# Substitutions in a nanobody against a Streptomyces MDMPI C-terminal domain-containing protein

The target is an MDMPI C-terminal domain-containing protein from Streptomyces: MHRYDAEAARGGTPSPIAPDFAVDGIDELLRGFHARSRSRLRSEEPRVLRVRAVDAGPDAVWTVRLSAEPPVTVRTAEGPAEAELSGPADRLYLALWNRTEVPRVTGDASLAALWRERAGI

The starting nanobody, numbered sequentially rather than by an antibody scheme: DVQLVESGGGLVQPGGSLRLSCAASESIFSLFPMAWYRQGPGEQRELVAVILSSGRTGYADSVKGRFTISRDNAKNMVYLLMSNLRPEDTAVYYCNRFGGGPWGQGTQVTVSS

Computed backbone of the complex, before any changes:
Amino acid sequence: MHRYDAEAARGGTPSPIAPDFAVDGIDELLRGFHARSRSRLRSEEPRVLRVRAVDAGPDAVWTVRLSAEPPVTVRTAEGPAEAELSGPADRLYLALWNRTEVPRVTGDASLAALWRERAGI
Amino acid sequence: DVQLVESGGGLVQPGGSLRLSCAASESIFSLFPMAWYRQGPGEQRELVAVILSSGRTGYADSVKGRFTISRDNAKNMVYLLMSNLRPEDTAVYYCNRFGGGPWGQGTQVTVSS
Repeated sequence: MHRYDAEAARGGTPSPIAPDFAVDGIDELLRGFHARSRSRLRSEEPRVLRVRAVDAGPDAVWTVRLSAEPPVTVRTAEGPAEAELSGPADRLYLALWNRTEVPRVTGDASLAALWRERAGI
Repeated sequence: DVQLVESGGGLVQPGGSLRLSCAASESIFSLFPMAWYRQGPGEQRELVAVILSSGRTGYADSVKGRFTISRDNAKNMVYLLMSNLRPEDTAVYYCNRFGGGPWGQGTQVTVSS
């Protein structure tokens, strides 16, 4: 197998992103930016998406509730979720900005597609 | 559209300091993480520093302790204070939203004795 490590995982930029910095970034993105009316993330039906940074401890998890209103996100692993976006915090953070592919998607893939379509600027 | 204009570059001796500025025209600037990148001669553009809207910062190892990124969300400004400059810091410096977008012309920093 040829090494994809540099180019496939490069995410467009070499990163000084420590996991704890990336967790703070994910938190700001999910609970700050996407909680405002300018976010385009909407769903006609209520949907629940989980986001998990797998290398940053058990508290690095977010539950995003999508609706016809701006999303509401709480930092919890509790409750049901229809899909989960997960991976190392630094890669996940870039992926949530739609700069790279999400490292891992489980559950209903249409919810990840909704993110890709609506969460970009 | 976000319009980003970098300034403050110049010629400086090793050990010197410069302060770069980045002006943005979009009001959502305060919600975006912002970053400085640089591209040296014959090199790829690399991330130098990033700052979250909350003010939390991150740095490339090559500049830690020497460079400081800051932001003024009320004025939609990002700054890079560079101190103890070295010849290897010579590059065109660009600011952008973290994660990318249209690139400005950048501002040239040249460190030479």

All structures and outcomes here are computed predictions, not measurements, and real binding may differ.

## Asparagine in place of Ser54, methionine in place of Phe98, asparagine in place of Gly99

In the nanobody's CDR2, Ser54 hydrogen-bonds to target Glu28. In CDR3, Phe98 rests against target Ile17, Tyr93 and Leu94, while Gly99 grazes target Arg99. With all three replaced, the variant ranks lower than the starting design, which remains the baseline.

Asn54 loses the bonds to Glu28, and Met98 trades Ile17 and Leu94 for target Trp97. Asn99 forms a backbone hydrogen bond with Trp97, which loses contact with nanobody Phe32. The losses may outweigh the gains, but no single substitution can be blamed.

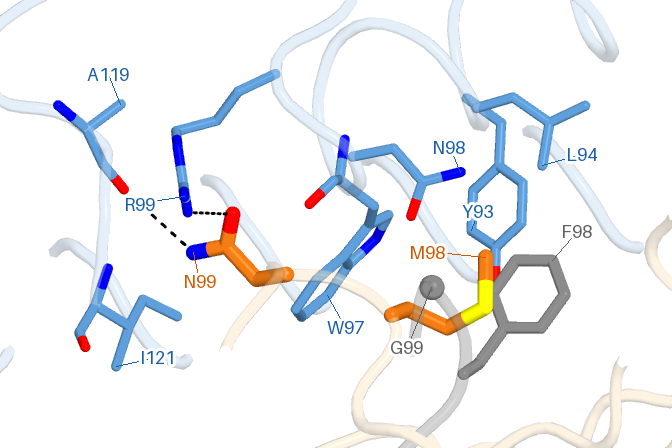
Methionine in place of Phe98 and asparagine in place of Gly99, with old side chains gray, new ones orange, and target residues including Tyr93, Trp97 and Arg99 blue. Only one of the repeated predictions is pictured each time, with dashes for its possible hydrogen bonds; a bond that most other predictions lack is treated as absent in the text.

## Glutamate in place of Gly100

Gly100 in CDR3 only brushes target Arg99. Glutamate here leaves the ranking about the same and is not kept. It lightly touches target Asn98 and forms no salt bridge with Arg99, so its charge seems to go unused.

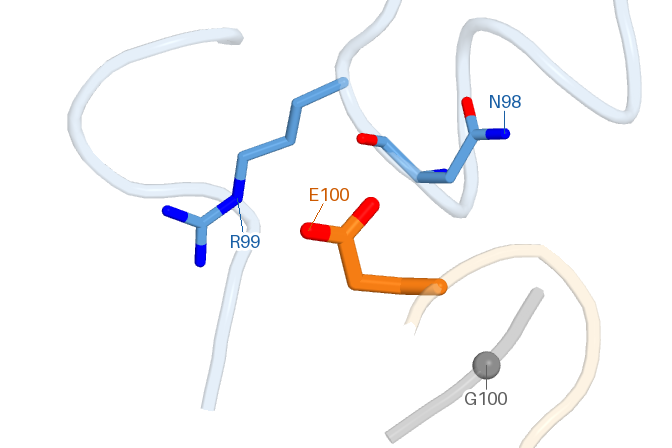
Glutamate in place of Gly100, with target Asn98 and Arg99.

## Tyrosine in place of Gly58, Phe98 and Gly100

Nanobody Gly58 and Gly100 skim target Phe21 and Arg99, respectively, while Phe98 covers target Ile17, Tyr93 and Leu94. The triple tyrosine variant ranks lower than the baseline.

Tyr58 meets Ile17 and Phe21 and hydrogen-bonds to the backbone of target Pro16. Tyr98 keeps the old partners, and Tyr100 leans on Arg99. However, the nanobody moves, and its framework Leu47 leaves Pro16. The combined bulk may disturb the fit even as it adds contacts.

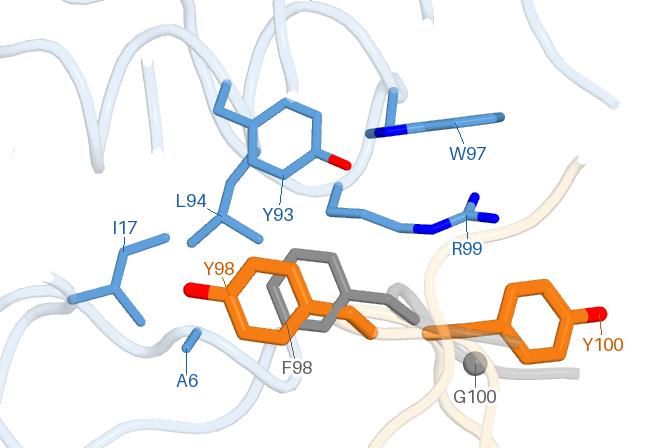
Tyrosine in place of Phe98 and Gly100, with target Ile17, Tyr93, Leu94 and Arg99.

## Isoleucine in place of Phe32

Phe32 in CDR1 lies against target Phe33, Trp97 and Ile121. With isoleucine, the design ranks higher and becomes the baseline.

Ile32 holds both aromatic partners but gives up Ile121, whose backbone now accepts a hydrogen bond from nanobody Arg97. A smaller hydrophobic side chain may fit more comfortably beside the target's rings.

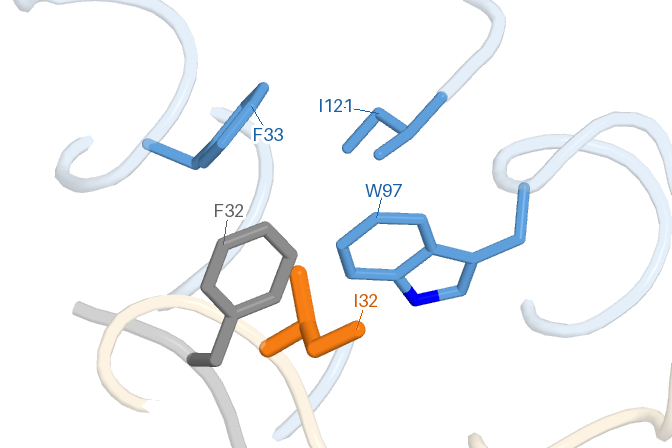
Isoleucine in place of Phe32, with target Phe33, Trp97 and Ile121.

## Alanine in place of Arg56

Arg56 in CDR2 lies along target Asp20 and Phe21 and forms salt bridges with Asp20 and Asp24. Cutting it back to alanine ranks far lower.

Ala56 scarcely reaches Phe21, and the nanobody shifts. This acidic stretch of helix probably favors a long, positive side chain that supplies both packing and charge pairing.

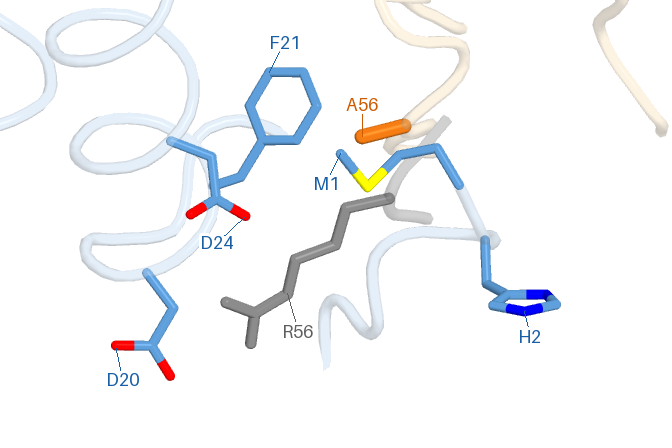
Alanine in place of Arg56, with target Asp20, Phe21 and Asp24.

## Leucine in place of Phe98

Nanobody Phe98 occupies the hydrophobic patch of target Ile17, Tyr93 and Leu94. The leucine variant ranks about level with the baseline, so phenylalanine stays.

Leu98 touches the same residues, and nanobody Val50 gains contact with target Pro16. The patch apparently accepts a branched aliphatic side chain as readily as a ring.

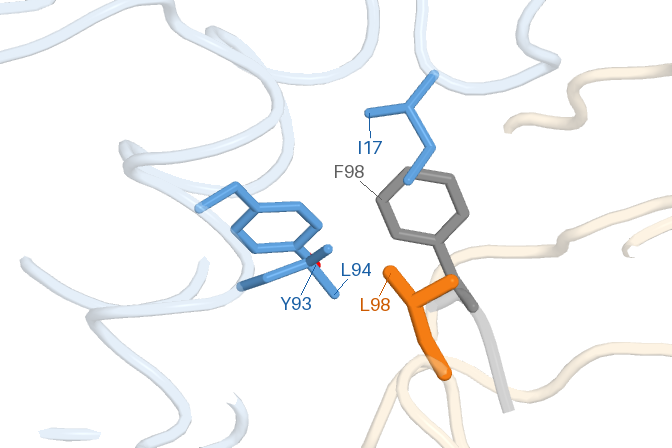
Leucine in place of Phe98, with target Ile17, Tyr93 and Leu94.

## Histidine in place of Ser53

Ser53 in CDR2 hydrogen-bonds to target Glu28 through both backbone and side chain. Histidine ranks higher and joins Ile32 in the baseline.

His53 retains only the backbone bond, while nanobody Ile28 settles against target Arg38. The serine hydroxyl thus seems dispensable, though the local contacts do not explain the improvement.

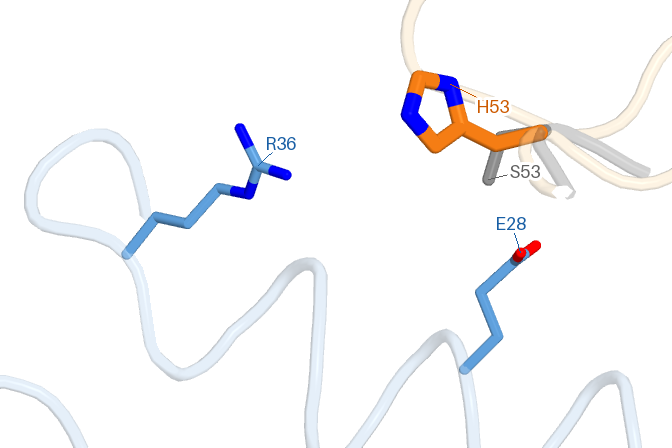
Histidine in place of Ser53, with target Glu28 and Arg36.

## Methionine in place of Phe98

In this baseline, nanobody Phe98 contacts target Trp97 as well as Ile17, Tyr93 and Leu94. Methionine, now introduced alone, ranks far lower.

Met98 keeps all these partners, and nanobody Ile32 even gains target Ile121, so the contacts do not account for the drop. Perhaps a slender, flexible chain fills the patch less well than a ring or a branched leucine.

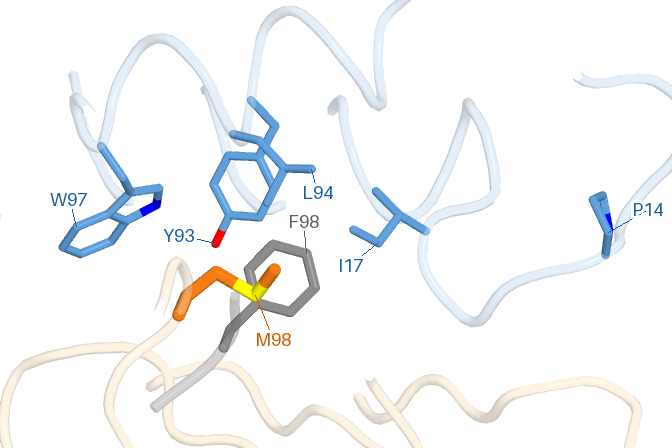
Methionine in place of Phe98, with target Ile17, Tyr93, Leu94 and Trp97.

## Arginine in place of Leu52

Leu52 in CDR2 nestles against target Phe21, Asp24, Gly25 and Tyr93. The arginine variant ranks far lower.

Arg52 forms salt bridges with target Asp24 and Glu28 and bonds to the Phe21 backbone, but loses Tyr93. The nanobody moves, pulling its Ile28 and Leu31 off target Arg38. Charge pairing apparently cannot replace leucine's close fit against the helix.

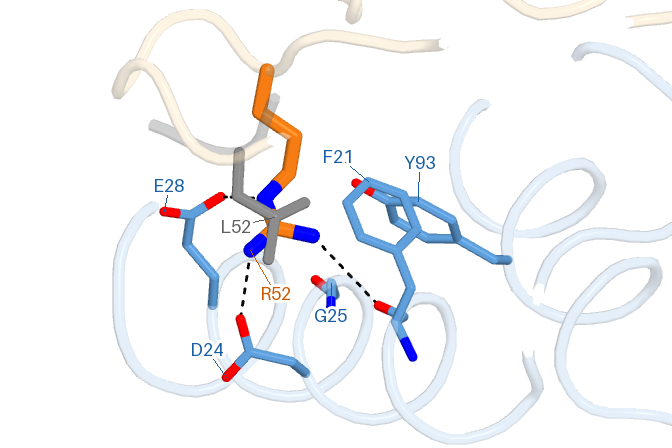
Arginine in place of Leu52, with target Phe21, Asp24, Gly25, Glu28 and Tyr93.

## Phenylalanine in place of Ile32, leucine in place of Pro33, tyrosine in place of Gly58

Nanobody Ile32 and Pro33 both touch target Trp97, Ile32 also meets target Phe33, and Gly58 grazes target Phe21. Together, these substitutions rank far lower.

Phe32 keeps the aromatic partners, Leu33 moves to target Tyr93, and Tyr58 engages target Pro16, Ile17, Ala18 and Phe21. The nanobody repositions, and its Ile28, Leu31 and Arg56 each lose some packing. Added bulk or the loss of proline's rigidity could be responsible, but the effects cannot be separated.

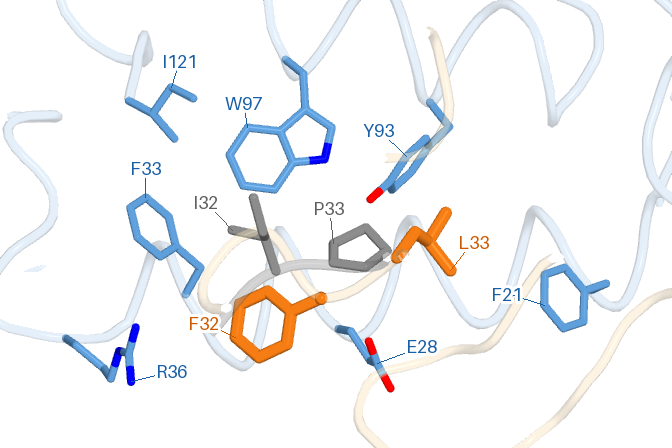
Phenylalanine in place of Ile32 and leucine in place of Pro33, with target Phe33, Tyr93 and Trp97.

## Alanine in place of Phe98

The ring of nanobody Phe98 spans target Ile17, Tyr93, Leu94 and Trp97. With alanine here, the design ranks far lower.

No reliable placement of the nanobody emerges, so new contacts cannot be described. A methyl group is probably too small to anchor CDR3 on this patch.

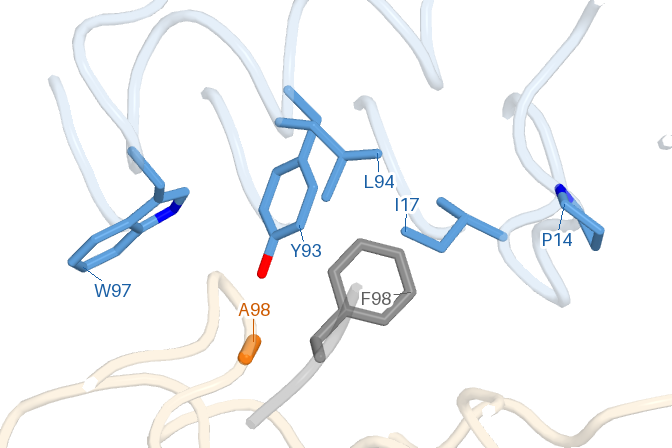
Alanine in place of Phe98, with target Ile17, Tyr93, Leu94 and Trp97.

## Lysine in place of Gly99

Gly99 in CDR3 makes only glancing contact with target Leu94 and Arg99. Lysine ranks lower than the baseline.

Lys99 lies against target Trp97 and makes a backbone hydrogen bond to Arg99, which also gains bonds with nanobody Tyr37 and Phe98. These additions come with a shift in the nanobody's position, suggesting that glycine's small size or flexibility helps seat the loop.

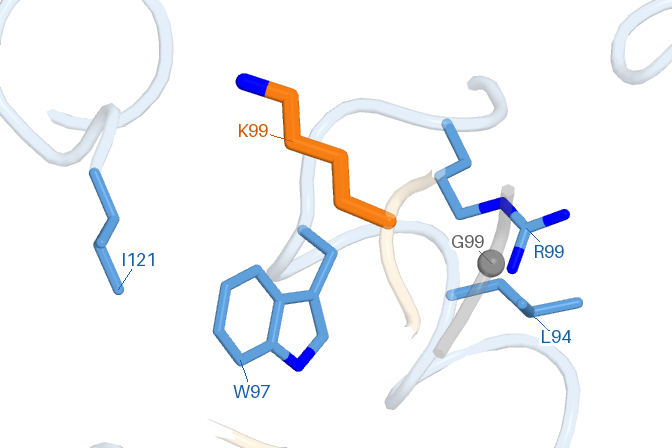
Lysine in place of Gly99, with target Leu94, Trp97, Arg99 and Ile121.

## Threonine in place of Ile32

Nanobody Ile32 sits against target Phe33 and Trp97. Threonine, similarly branched but smaller and polar, ranks lower.

Thr32 holds only Trp97. As the nanobody shifts, its Ile28 leaves target Phe33 and Arg38. This aromatic surface likely prefers a more hydrophobic partner.

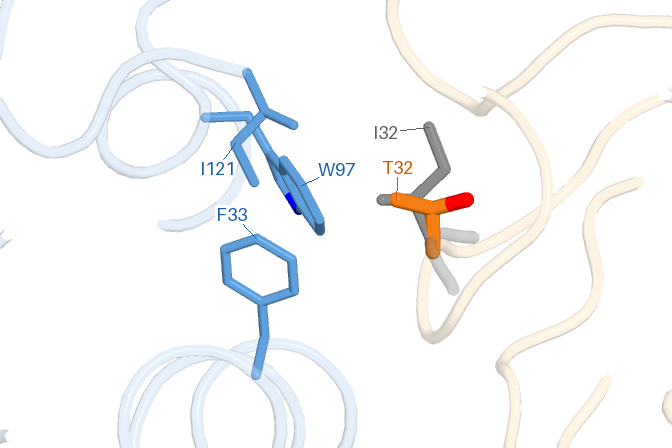
Threonine in place of Ile32, with target Phe33, Trp97 and Ile121.

## Methionine in place of Ile32, leucine in place of Tyr59, alanine in place of Gly100

Nanobody Ile32 contacts target Phe33 and Trp97, Tyr59 in CDR2 has no consistent target partner, and Gly100 brushes target Arg99. The combination ranks higher, and all three substitutions enter the baseline.

Met32 keeps both rings and reaches target Ile121, which Ala100 also contacts, while Leu59 just grazes target Pro16. Nanobody Phe98 gains a backbone hydrogen bond to Arg99. In CDR1, Leu31 exchanges target Arg38 for Gly32 and Arg36, and Ile28 loses its packing. Better coverage of Ile121 may help, but the credit belongs to the group.

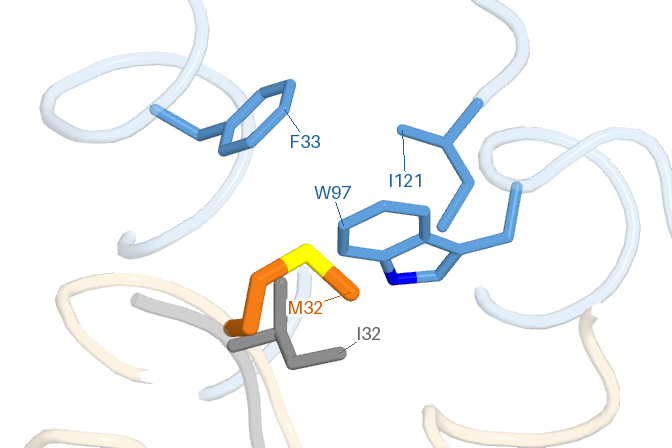
Methionine in place of Ile32, with target Phe33, Trp97 and Ile121.

## Methionine in place of Leu59

Nanobody Leu59 hardly reaches target Pro16. The ranking is essentially unchanged with methionine, so leucine stays.

Met59 skims target Ser15 and Pro16, and nanobody Trp103 picks up target His2. Position 59 seems too peripheral for this swap to matter.

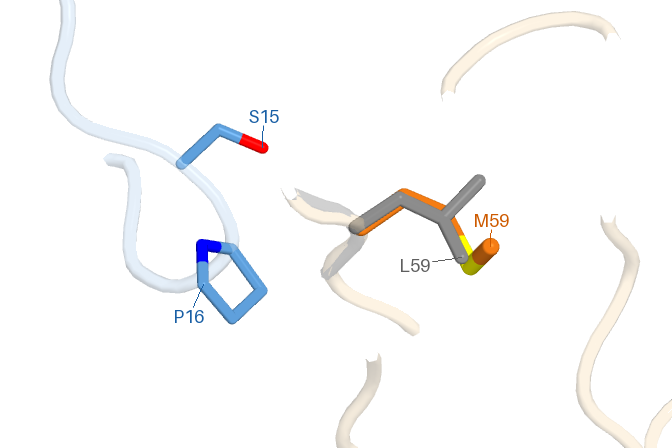
Methionine in place of Leu59, with the old nanobody overlaid on the new pose beside target Ser15 and Pro16.

## Threonine in place of Leu52

Nanobody Leu52 now rests on target Phe21, Asp24 and Gly25. The threonine variant ranks far lower.

Thr52 keeps Phe21 and hydrogen-bonds to target Glu28, but leaves Asp24 and Gly25. The nanobody moves, separating its Leu31 from target Gly32 and its Met32 from target Phe33. As with arginine, new polar bonds appear a poor exchange for leucine's shape and hydrophobic surface.

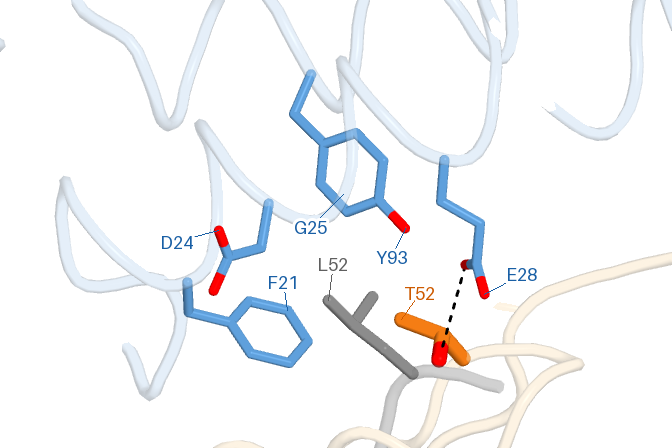
Threonine in place of Leu52, with target Phe21, Asp24, Gly25 and Glu28.

## Phenylalanine in place of Ile28

Ile28 in CDR1 has only slight contact with target Arg38 in this baseline. Phenylalanine ranks lower.

Phe28 finds no stable partner, the nanobody shifts, and its Leu31 loses target Gly32. The larger ring may unsettle CDR1 without adding useful packing.

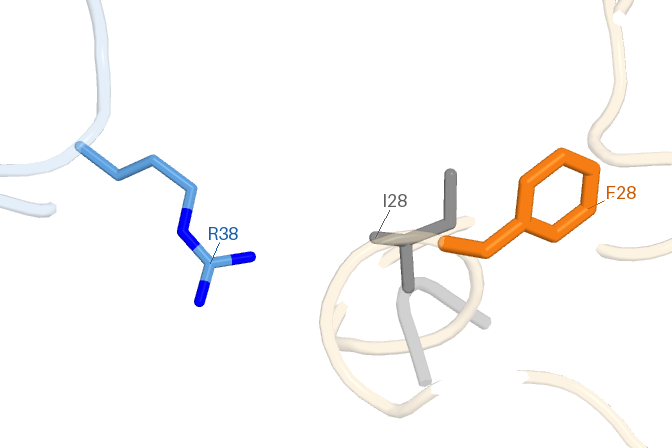
Phenylalanine in place of Ile28, with target Arg38.

## Glutamine in place of Ser30

Ser30 in CDR1 lightly touches target Arg36. Glutamine ranks about the same and is not carried forward.

Gln30 engages Arg36 just as faintly, though nanobody Tyr37 gains contact with target Tyr4. Either polar side chain probably remains mostly in solvent.

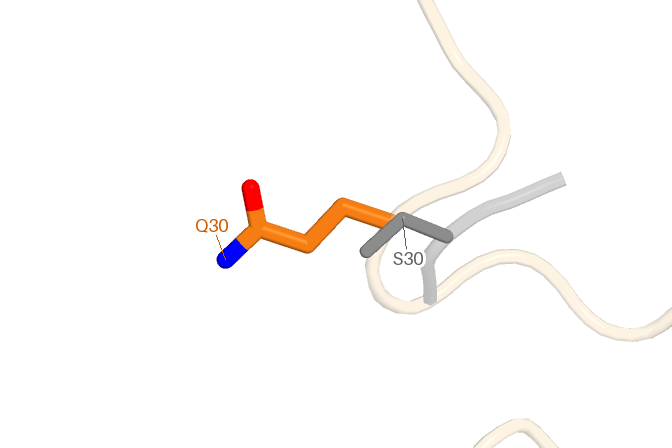
Glutamine in place of Ser30, with no target residue near enough to be drawn.

## The final design and what the target favors

The best design carries methionine in place of Phe32, histidine in place of Ser53, leucine in place of Tyr59 and alanine in place of Gly100. It ranks far higher than the starting nanobody, and its interface is predicted with confidence.

Its sequence: DVQLVESGGGLVQPGGSLRLSCAASESIFSLMPMAWYRQGPGEQRELVAVILHSGRTGLADSVKGRFTISRDNAKNMVYLLMSNLRPEDTAVYYCNRFGAGPWGQGTQVTVSS

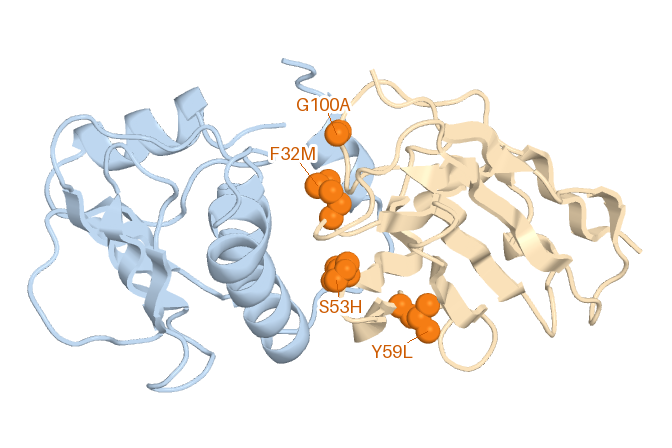
The final complex, with the target pale blue, the nanobody pale orange, and side chains that differ from the start as orange spheres.

The predictions favor a nanobody anchored by Leu52, Arg56 and Phe98. Position 52 suits leucine, fitted against target Phe21, Asp24 and Gly25. Position 56 suits a long, positive side chain that reaches target Asp20 and Asp24. Position 98 calls for phenylalanine on target Ile17, Tyr93, Leu94 and Trp97, although leucine does about as well in an earlier baseline.

Around these anchors, the predictions favor isoleucine or methionine at nanobody position 32, facing target Phe33 and Trp97, and histidine at 53, with the backbones of 53 and 54 bonding to target Glu28. Nanobody Leu31, Pro33, Leu47, Val50 and Ala100 supply further packing.

The predictions argue against arginine or threonine at 52, alanine at 56, methionine or alanine at 98, threonine at 32, lysine at 99 and phenylalanine at 28. Tyrosine at 58 is suspect, though it appears only in combinations. Extra hydrogen bonds or salt bridges do not raise the ranking in any variant where the nanobody also shifts on the target.